# Substitutions in a minibinder against a RES family NAD+ phosphorylase

The starting design was an 86-residue minibinder modelled against a RES family NAD+ phosphorylase from Gammaproteobacteria. Its second strand lay along a target strand, with its first helix and nearby loops adding contacts. All structures and binding effects described here were computed, not measured.

Target sequence: MNTITEQFPPLDLNYLTYEIKNFTSLSLVEKHSFILELVTKHPLLGLDFSGGSTFRRVRKIGEGDYPSSIQDLLWRIGSVPSVGRANPEGFPVLYVSDRPETAFSETHVNDDFILLTELRIRDGARCRIAPIGEMLQIQRTGRGFLSGKASSVINDMLNSCDLEQVKALLISDSFLFECLVKDDDKYLLSSFVAKAIFEKDRNISAVAFPSVRQYGAINFAIRTDDFWNSWGIVGARRMRARHLACGFYTTSHTEHVVEIAQGDELVWEKGNIEDNVARVFEPPWHRGL

Starting design: MVFDLSNVRIRFYIKRSREELEEIKERLREFLKEIRRERNRRMITRIDIYEDKIVLEINSLNLKKEDVEDILGFLRDEGGEVEVEE

This is the structural model for those sequences.
């Protein structure tokens, strides 16, 4: 019987730690090569998602600013999917969050007018999502951020591995997670990790990783090269969002898209219900079993 | 469990002039506005007119089966045939 580290041998522990310690001194090309080497070795977990879960993206806008087109709902005009919002090398990755508050926090909302775009997986489509940092979280807490009931199986699997090998695996998972959440590189490292994963397994639609800004929250990096085959916009709202304290927000002045007119133009209408951010009950977030 | 209809596509077939189809489209838009207001539905709609049909697409966080049935009834009352595609 093969353990996960026997099936997917991690990098040698001494080599791995040396490269991580020297990572900041590497050139961009060298950093990319090391990330690719890690991803190539890493056993990617895959969880299948269908409709039901809502994903959120937030962008700051001006008080009188009304996004005018479908493209403007996801990125600014002039940042088409082939170029991407978050990737100066033209590899678009769309970053979204599990909840509005997560997206507010990731966008550094304090007291701003914002555009909140809500996405779902299209009816009949299936998206495979790879959680990074999941094995580390299971090792530390017994429960993954995405795996649900599968957490105990993964935990038993990790506990059956050779100790040095599982340490290398967990360090690799942790380092890939660190690259995904690093703000200071303007998403260069994050996009490298996501791109490497997408190239390793063409069936992966998104990478999931924990938020460092909201406890218990999840961010996603979505593959965008066939985005509209699998994803759809189910809501778009403009509102004033104000940070109260400790990651809680209040919203007001809500308006929402009601119609897509000819030429993909958006029709806006004033909202009837103010969202109460203090209410934590959204439609249930779908996770693994 | 609440019925989850996040994307609904309705084809409405009727033989009318383009002007008459535009009038039906406008009445449909008003009916959809009523559903949004009276039932608190968050939905984004697209209505396209073709030579012999109107296609309505609905993307929604909280559309219910009864809403779709009422939309179908509205369109049938306009005198055409309807077809639902999920």
């Amino acid at each position: 019987m093969n353990t996960i580290t026997e099936q997917f041998p991690p990098l040698d522990l001494n080599y791995l730690t040396y490269e991580i310690k020297n990572f900041t001194s590497l050139s961009l090309v060298e950093k990319h090569s090391f990330i690719l080497e890690l991803v190539t070795k890493h056993p990617l977990l895959g969880l299948d998602f269908s409709g039901g879960s809502t994903f959120r993206r937030v962008r700051k806008i001006g008080e009188g600013d009304y996004p005018s087109s479908i493209q403007d709902l996801l990125w600014r005009i002039g940042s088409v999917p082939s170029v991407g919002r978050a990737n100066p090398e033209g590899f678009p990755v769309l970053y979204v969050s599990d909840r509005p508050e997560t997206a507010f926090s990731e966008t550094h909302v304090n007291d701003d007018f914002i555009l909140l775009t809500e996405l779902r997986i299209r009816d009949g489509a299936r998206c495979r999502i790879a959680p990074i940092g999941e094995m580390l979280q299971i090792q530390r807490t017994g429960r993954g951020f995405l795996s649900g009931k599968a957490s105990s199986v993964i935990n038993d699997m990790l506990n059956s591995c050779d100790l040095e090998q599982v340490k290398a695996l967990l360090i690799s998972d942790s380092f890939l997670f660190e690259c995904l959440v690093k703000d200071d590189d303007k998403y260069l490292l994050s996009s490298f990790v996501a791109k490497a994963i997408f190239e390793k397994d063409r069936n992966i639609s998104a990478v999931a990783f924990p938020s460092v800004r909201q406890y218990g929250a999840i961010n996603f990096a979505i593959r965008t090269d066939d985005f509209w085959n699998s994803w759809g916009i189910v809501g778009a709202r403009r509102m004033r969002a104000r940070h109260l304290a400790c990651g809680f927000y209040t919203t007001s002045h809500t308006e929402h898209v009601v119609e897509i007119a000819q030429g993909d133009e958006l029709v806006w209408e004033k909202g009837n219900i103010e969202d109460n951010v203090a209410r934590v009950f959204e439609p249930p977030w779908h996770r693994g079993l | 469990m609440v019925f989850d209809l996040s994307n609904v596509r309705i084809r409405f077939y009727i033989k009318r002039s383009r002007e008459e189809l535009e009038e039906i489209k406008e009445r449909l838009r008003e009916f959809l506005k009523e559903i949004r207001r009276e039932r608190n539905r968050r939905m984004i709609t697209r209505i396209d007119i073709y030579e012999d049909k109107i296609v309505l697409e609905i993307n929604s966080l909280n559309l219910k089966k009864e809403d779709v049935e009422d939309i179908l009834g509205f369109l049938r009352d306009e005198g055409g045939e309807v077809e639902v595609e999920e």

Binder Thr45 paired its backbone with target Val258 and Ile260, flanked by packing from binder Ile44 and Arg46. Binder Asp4, Arg29, Arg42 and Arg46 formed salt bridges with target Arg120, Glu259, Glu118 and Asp264, respectively. Each mutant was built on and compared with the current lead, initially this design.

## 1. Asn7 to Asp, Arg29 to Asn and Met43 to Tyr

Binder Asn7, in the first strand, had a backbone hydrogen bond with target Asp123. Helical Arg29 paired with target Glu259, and second-strand Met43 grazed target Val257 and Val258.

Predicted binding was greatly reduced, and the mutant was dropped. No reliable complex emerged. A lost salt bridge and an acid placed near target Asp123 may have contributed, but the effects could not be separated.

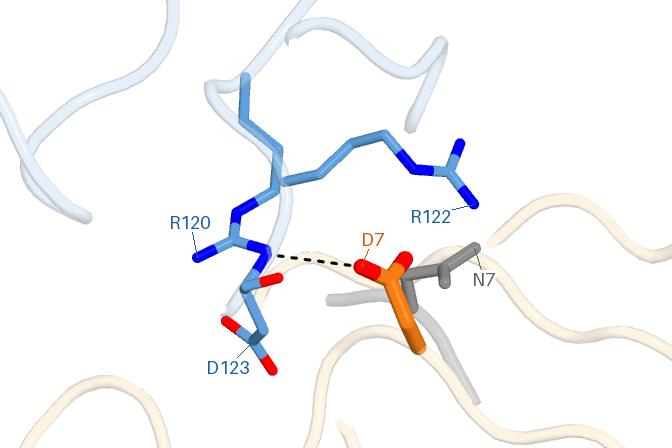
Asn7 to Asp beside target Arg120, Arg122 and Asp123, with the old side chain gray, the new one orange and target residues blue. These views use one predicted model apiece and draw its polar contacts as dashes; a bond that most other predictions lack is treated as absent in the text.

## 2. Leu61 to Phe

Binder Leu61, in a loop, packed against target Glu118 and Val234.

Predicted affinity was essentially unchanged, so leucine stayed. Phenylalanine packed against target Thr54 and Glu118, with backbone hydrogen bonds to Arg120 and Val234. The site apparently accommodated either hydrophobic residue.

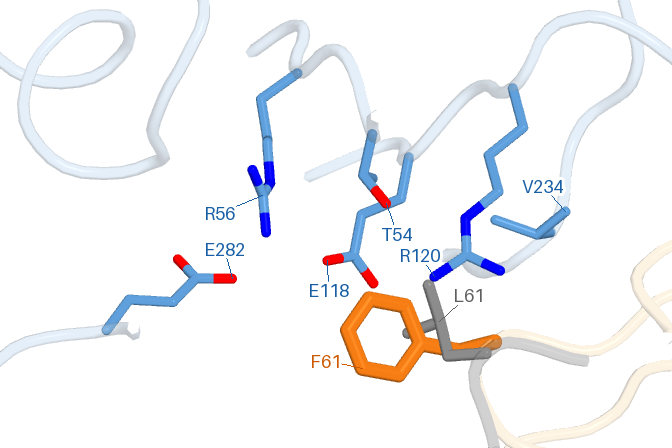
Leu61 to Phe among target Thr54, Glu118, Arg120 and Val234.

## 3. Arg37 to Asn, Arg42 to Glu and Ile44 to Pro

Binder Arg37, in the helix, brushed target Asn272, while loop residue Arg42 paired with target Glu118 near the like-charged Arg237. Ile44 packed against target Gly235, Val257, Glu259 and Ile260.

The mutant came out far behind in the prediction and was discarded. Its position on the target was uncertain. Proline, which lacks a backbone NH and fits strands poorly, was a plausible but untested cause.

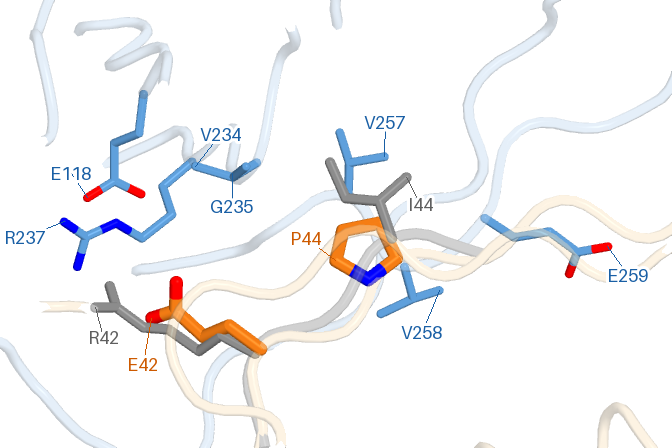
Ile44 to Pro and Arg42 to Glu, laid onto the earlier design's pose, near target Glu118, Gly235, Arg237 and Val257.

## 4. Arg37 to Thr, Met43 to Val and Asn59 to Tyr

These binder residues had only glancing contacts: Arg37 with target Asn272, Met43 with Val257 and Val258, and third-strand Asn59 with Ile233 and Val234.

The modelled interaction got weaker, and the current lead stood. The new side chains also made little contact, but the binder shifted. Its Leu61 reached target Arg120, while Asp4 lost its salt bridge there and Thr45 lost a hydrogen bond to the target Val258 backbone. The shift may have explained the decline, though no single substitution could be blamed.

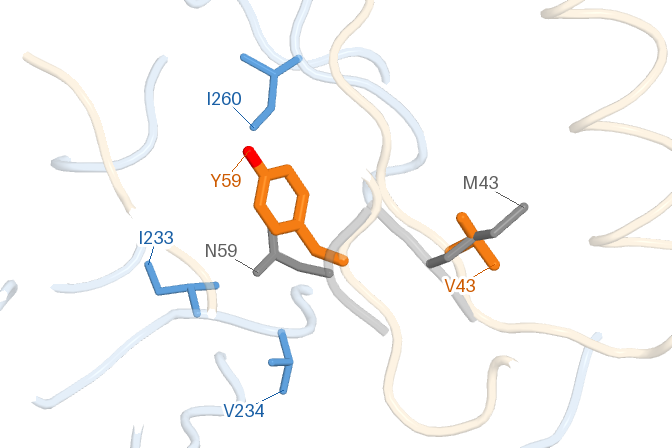
Asn59 to Tyr and Met43 to Val, with target Ile233, Val234 and Ile260.

## 5. Arg36 to Leu

Binder Arg36 reached from the helix to pack against target Val258 and hydrogen-bond to its backbone.

This substitution was predicted to impair binding severely and was not kept. The binder could no longer be placed with confidence. Leucine is hydrophobic but lacks arginine's reach and charged, hydrogen-bonding tip, which this site probably needed.

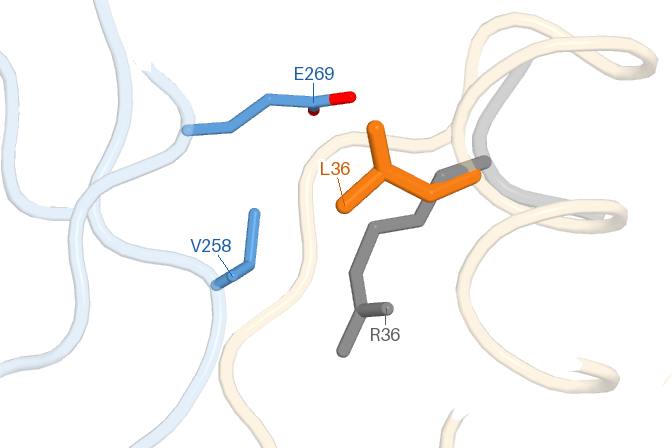
Arg36 to Leu near target Val258 and Glu269.

## 6. Thr45 to Ser

Besides pairing with target Val258 and Ile260, binder Thr45 made a further hydrogen bond to the Val258 backbone.

Predicted binding was improved, and this mutant became the current lead. Serine preserved those bonds. Elsewhere, binder Arg36 and Arg37 gained salt bridges with target Glu269, and Arg42 packed against target His256. The binder's Asp4 salt bridge and Arg36 hydrogen bond to target Val258 disappeared. The benefit may have come from this rearrangement, since the local contacts did not explain it.

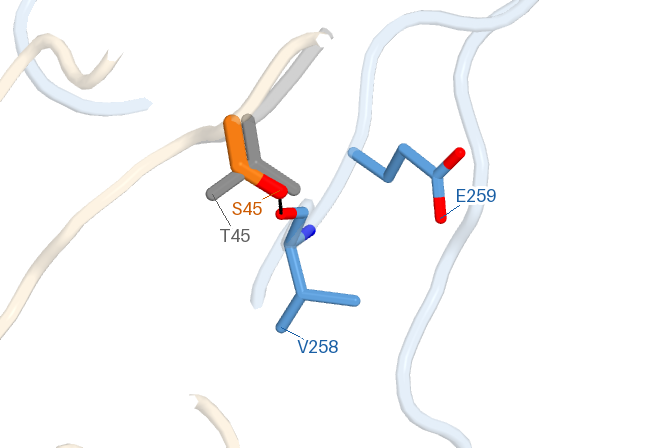
Thr45 to Ser beside target Val258 and Glu259.

## 7. Asn7 to Phe, Tyr13 to Ile and Arg42 to Gln

Binder Asn7 had its backbone bond with target Asp123, and first-strand Tyr13 had no persistent target contact. Arg42 now lay against target His256 and paired with Glu274, still close to Arg237.

Predicted affinity was much higher, and all three substitutions were carried forward. Phe7 packed against target Arg120, Ile121, Arg122, Gly232 and Val234. Gln42 retained the His256 contact, Ile13 made no lasting contact, and binder Asn59 gained a hydrogen bond to the target Ile233 backbone. Aromatic packing and relief of repulsion from target Arg237 were both plausible contributors.

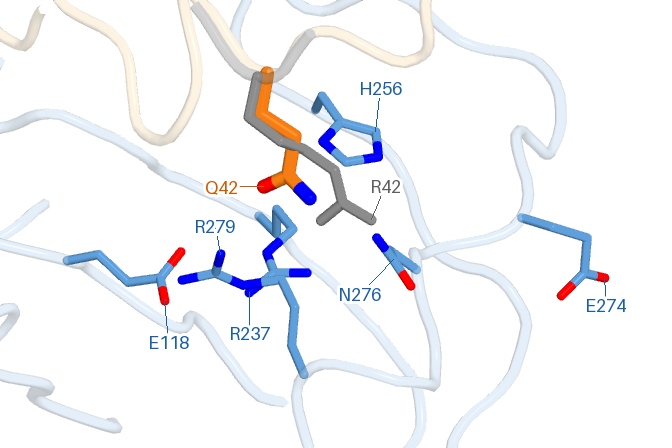
Arg42 to Gln among target Arg237, His256 and Glu274.

## 8. Phe7 to Leu

Binder Phe7 covered the target patch formed by Arg120 through Arg122, Gly232 and Val234.

The modelled interaction became far weaker, so phenylalanine was retained. Leucine packed only against target Arg122, and binder Gln42 lost contact with target His256. Hydrophobicity alone seemed insufficient: a broad, flat ring could probably span the arginine side chains and nonpolar surface as leucine could not.

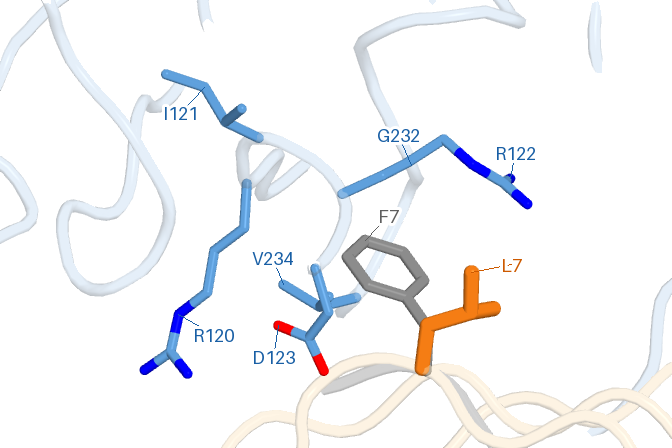
Phe7 to Leu against target Arg120, Ile121, Arg122, Gly232 and Val234.

## 9. Gln42 to Glu

Binder Gln42 rested against target His256.

The prediction showed no appreciable change, and glutamine remained. Glutamate packed against target Gly235 and Arg237 and hydrogen-bonded to His256 and the Ala236 backbone. Binder Leu61 gained a backbone bond with target Val234, while binder Glu86 approached the like-charged target Asp123. Repulsion or the cost of desolvating a charge may have offset the new bonds. This tolerance suggested that Glu42 was not the main problem in mutant 3.

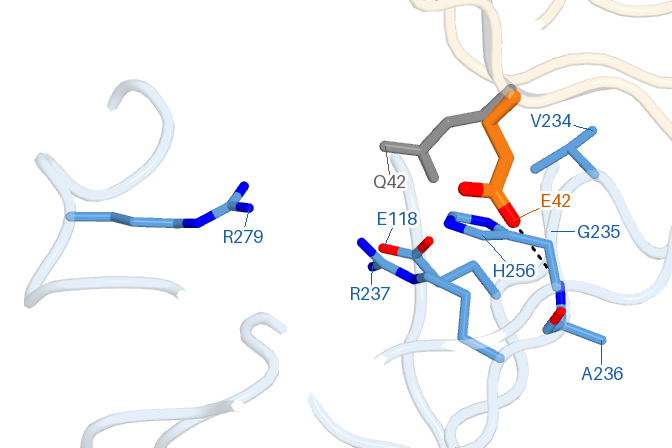
Gln42 to Glu near target Gly235, Ala236, Arg237 and His256.

## 10. Arg36 to Glu, Arg37 to His and Ser45 to Thr

Both binder arginines paired with target Glu269, and Arg36 also packed against Val258. Ser45 bonded to the target strand at Val258 and Ile260.

Together, the substitutions were predicted to impair binding sharply, and none was adopted. No dependable binding arrangement was found. Exchanging the arginines for an acid and a mostly neutral histidine probably turned attraction to target Glu269 into repulsion, although their share was not isolated.

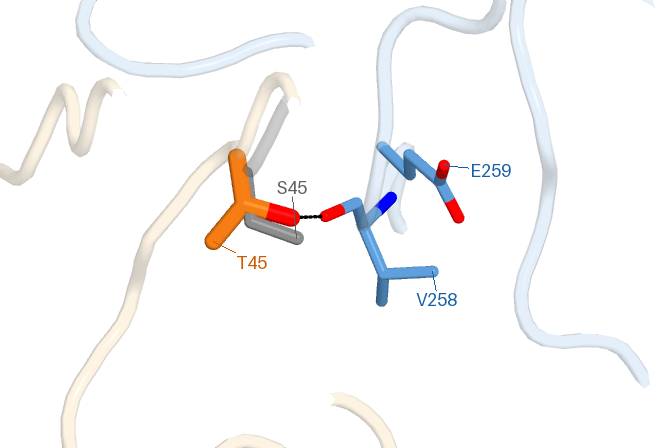
Ser45 to Thr alongside target Val258 and Glu259.

## 11. Arg36 to Ser

Binder Arg36 combined packing on target Val258 with a salt bridge to Glu269.

This mutant came out behind in the prediction, leaving the current lead in place. Serine merely grazed target His256, and binder Phe7 lost contact with target Ile121. As with leucine and glutamate here, the result suggested a need for a long, positively charged side chain.

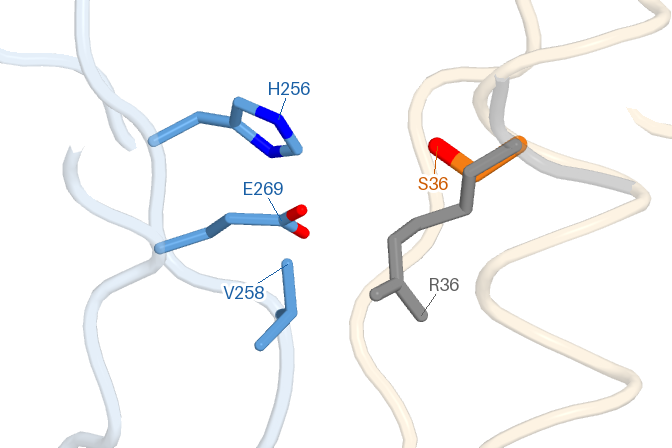
Arg36 to Ser, with target His256, Val258 and Glu269.

## 12. Phe3 to Leu, Phe7 to Asn and Tyr50 to Arg

Binder Phe3, in a loop, and Tyr50, in the second strand, had no sustained target contacts. Phe7 occupied the patch around target Arg120 and Val234.

Predicted affinity was much lower, and the mutant was set aside. Asn7 only hydrogen-bonded to target Arg122, while Leu3 and Arg50 made no stable contact. Binder Ser6 switched its hydrogen bond from target Arg120 to Asp123, and binder Asn59 and Leu61 lost contacts with target Ile233 and Glu118, respectively. Losing the Phe7 ring was the likeliest cause, given mutant 8, though the other substitutions might have disturbed the binder's fold.

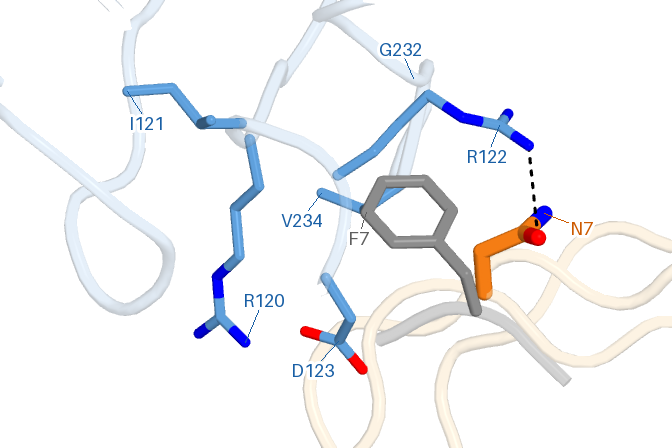
Phe7 to Asn near target Arg120, Arg122, Asp123 and Val234.

## 13. Ile44 to Ser

Binder Ile44 sat against target Gly235, Val257, Glu259 and Ile260.

Predicted binding was reduced, so isoleucine stayed. Serine packed only against target Val257 and Val258. Binder Phe7 lost its contact with target Ile121, and binder Ser45 and Asn59 each lost a hydrogen bond to the target backbone. A small polar residue probably underfilled this largely hydrophobic site, loosening nearby contacts.

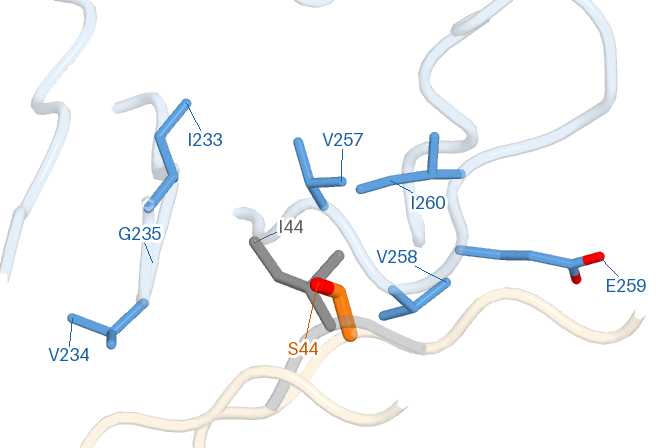
Ile44 to Ser among target Gly235, Val257, Val258, Glu259 and Ile260.

## 14. Ser45 to Ile

Binder Ser45 paired with target Val258 and Ile260 and made an extra hydrogen bond to the Val258 backbone.

The modelled interaction was about as strong as before, and serine was kept. Isoleucine maintained the strand pairing and traded the extra bond for packing against target Glu259. Neither small size nor a hydroxyl therefore appeared essential, leaving serine's advantage over threonine unexplained.

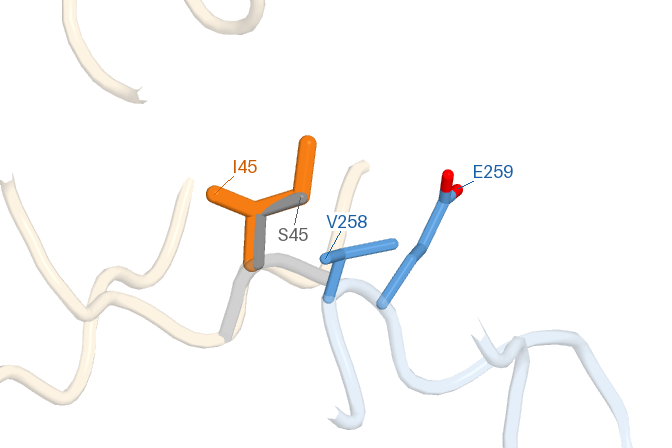
Ser45 to Ile next to target Val258 and Glu259.

## Final design and the target's preferences

The best design was mutant 7, carrying Asn7 to Phe, Tyr13 to Ile, Arg42 to Gln and Thr45 to Ser. Its interface was modelled with confidence, and its predicted binding was far stronger than the starting design's.

Final sequence: MVFDLSFVRIRFIIKRSREELEEIKERLREFLKEIRRERNRQMISRIDIYEDKIVLEINSLNLKKEDVEDILGFLRDEGGEVEVEE

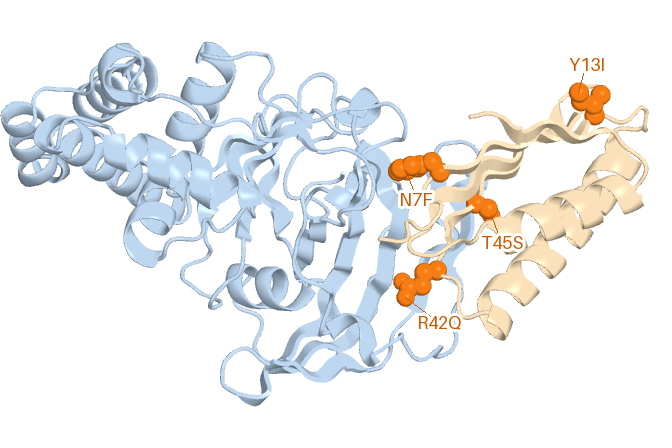
The final complex, with the target pale blue, the binder pale orange and side chains that differ from the start as orange spheres.

The predictions favored a binder strand paired with target Val258 and Ile260, anchored by three side chains. These were an aromatic ring at position 7 over target Arg120 through Arg122 and Val234, arginine at 36 reaching target Val258 and Glu269, and hydrophobic isoleucine at 44 against target Gly235, Val257 and Ile260. Binder Arg29, Arg37 and Arg46 complemented target Glu259, Glu269 and Asp264, but were never tested individually.

Binder position 42 accepted glutamine or glutamate, 45 serine or isoleucine, and 61 leucine or phenylalanine. The predictions argued against smaller or polar residues at 7, loss of the arginine at 36, and serine or, less certainly, proline at 44.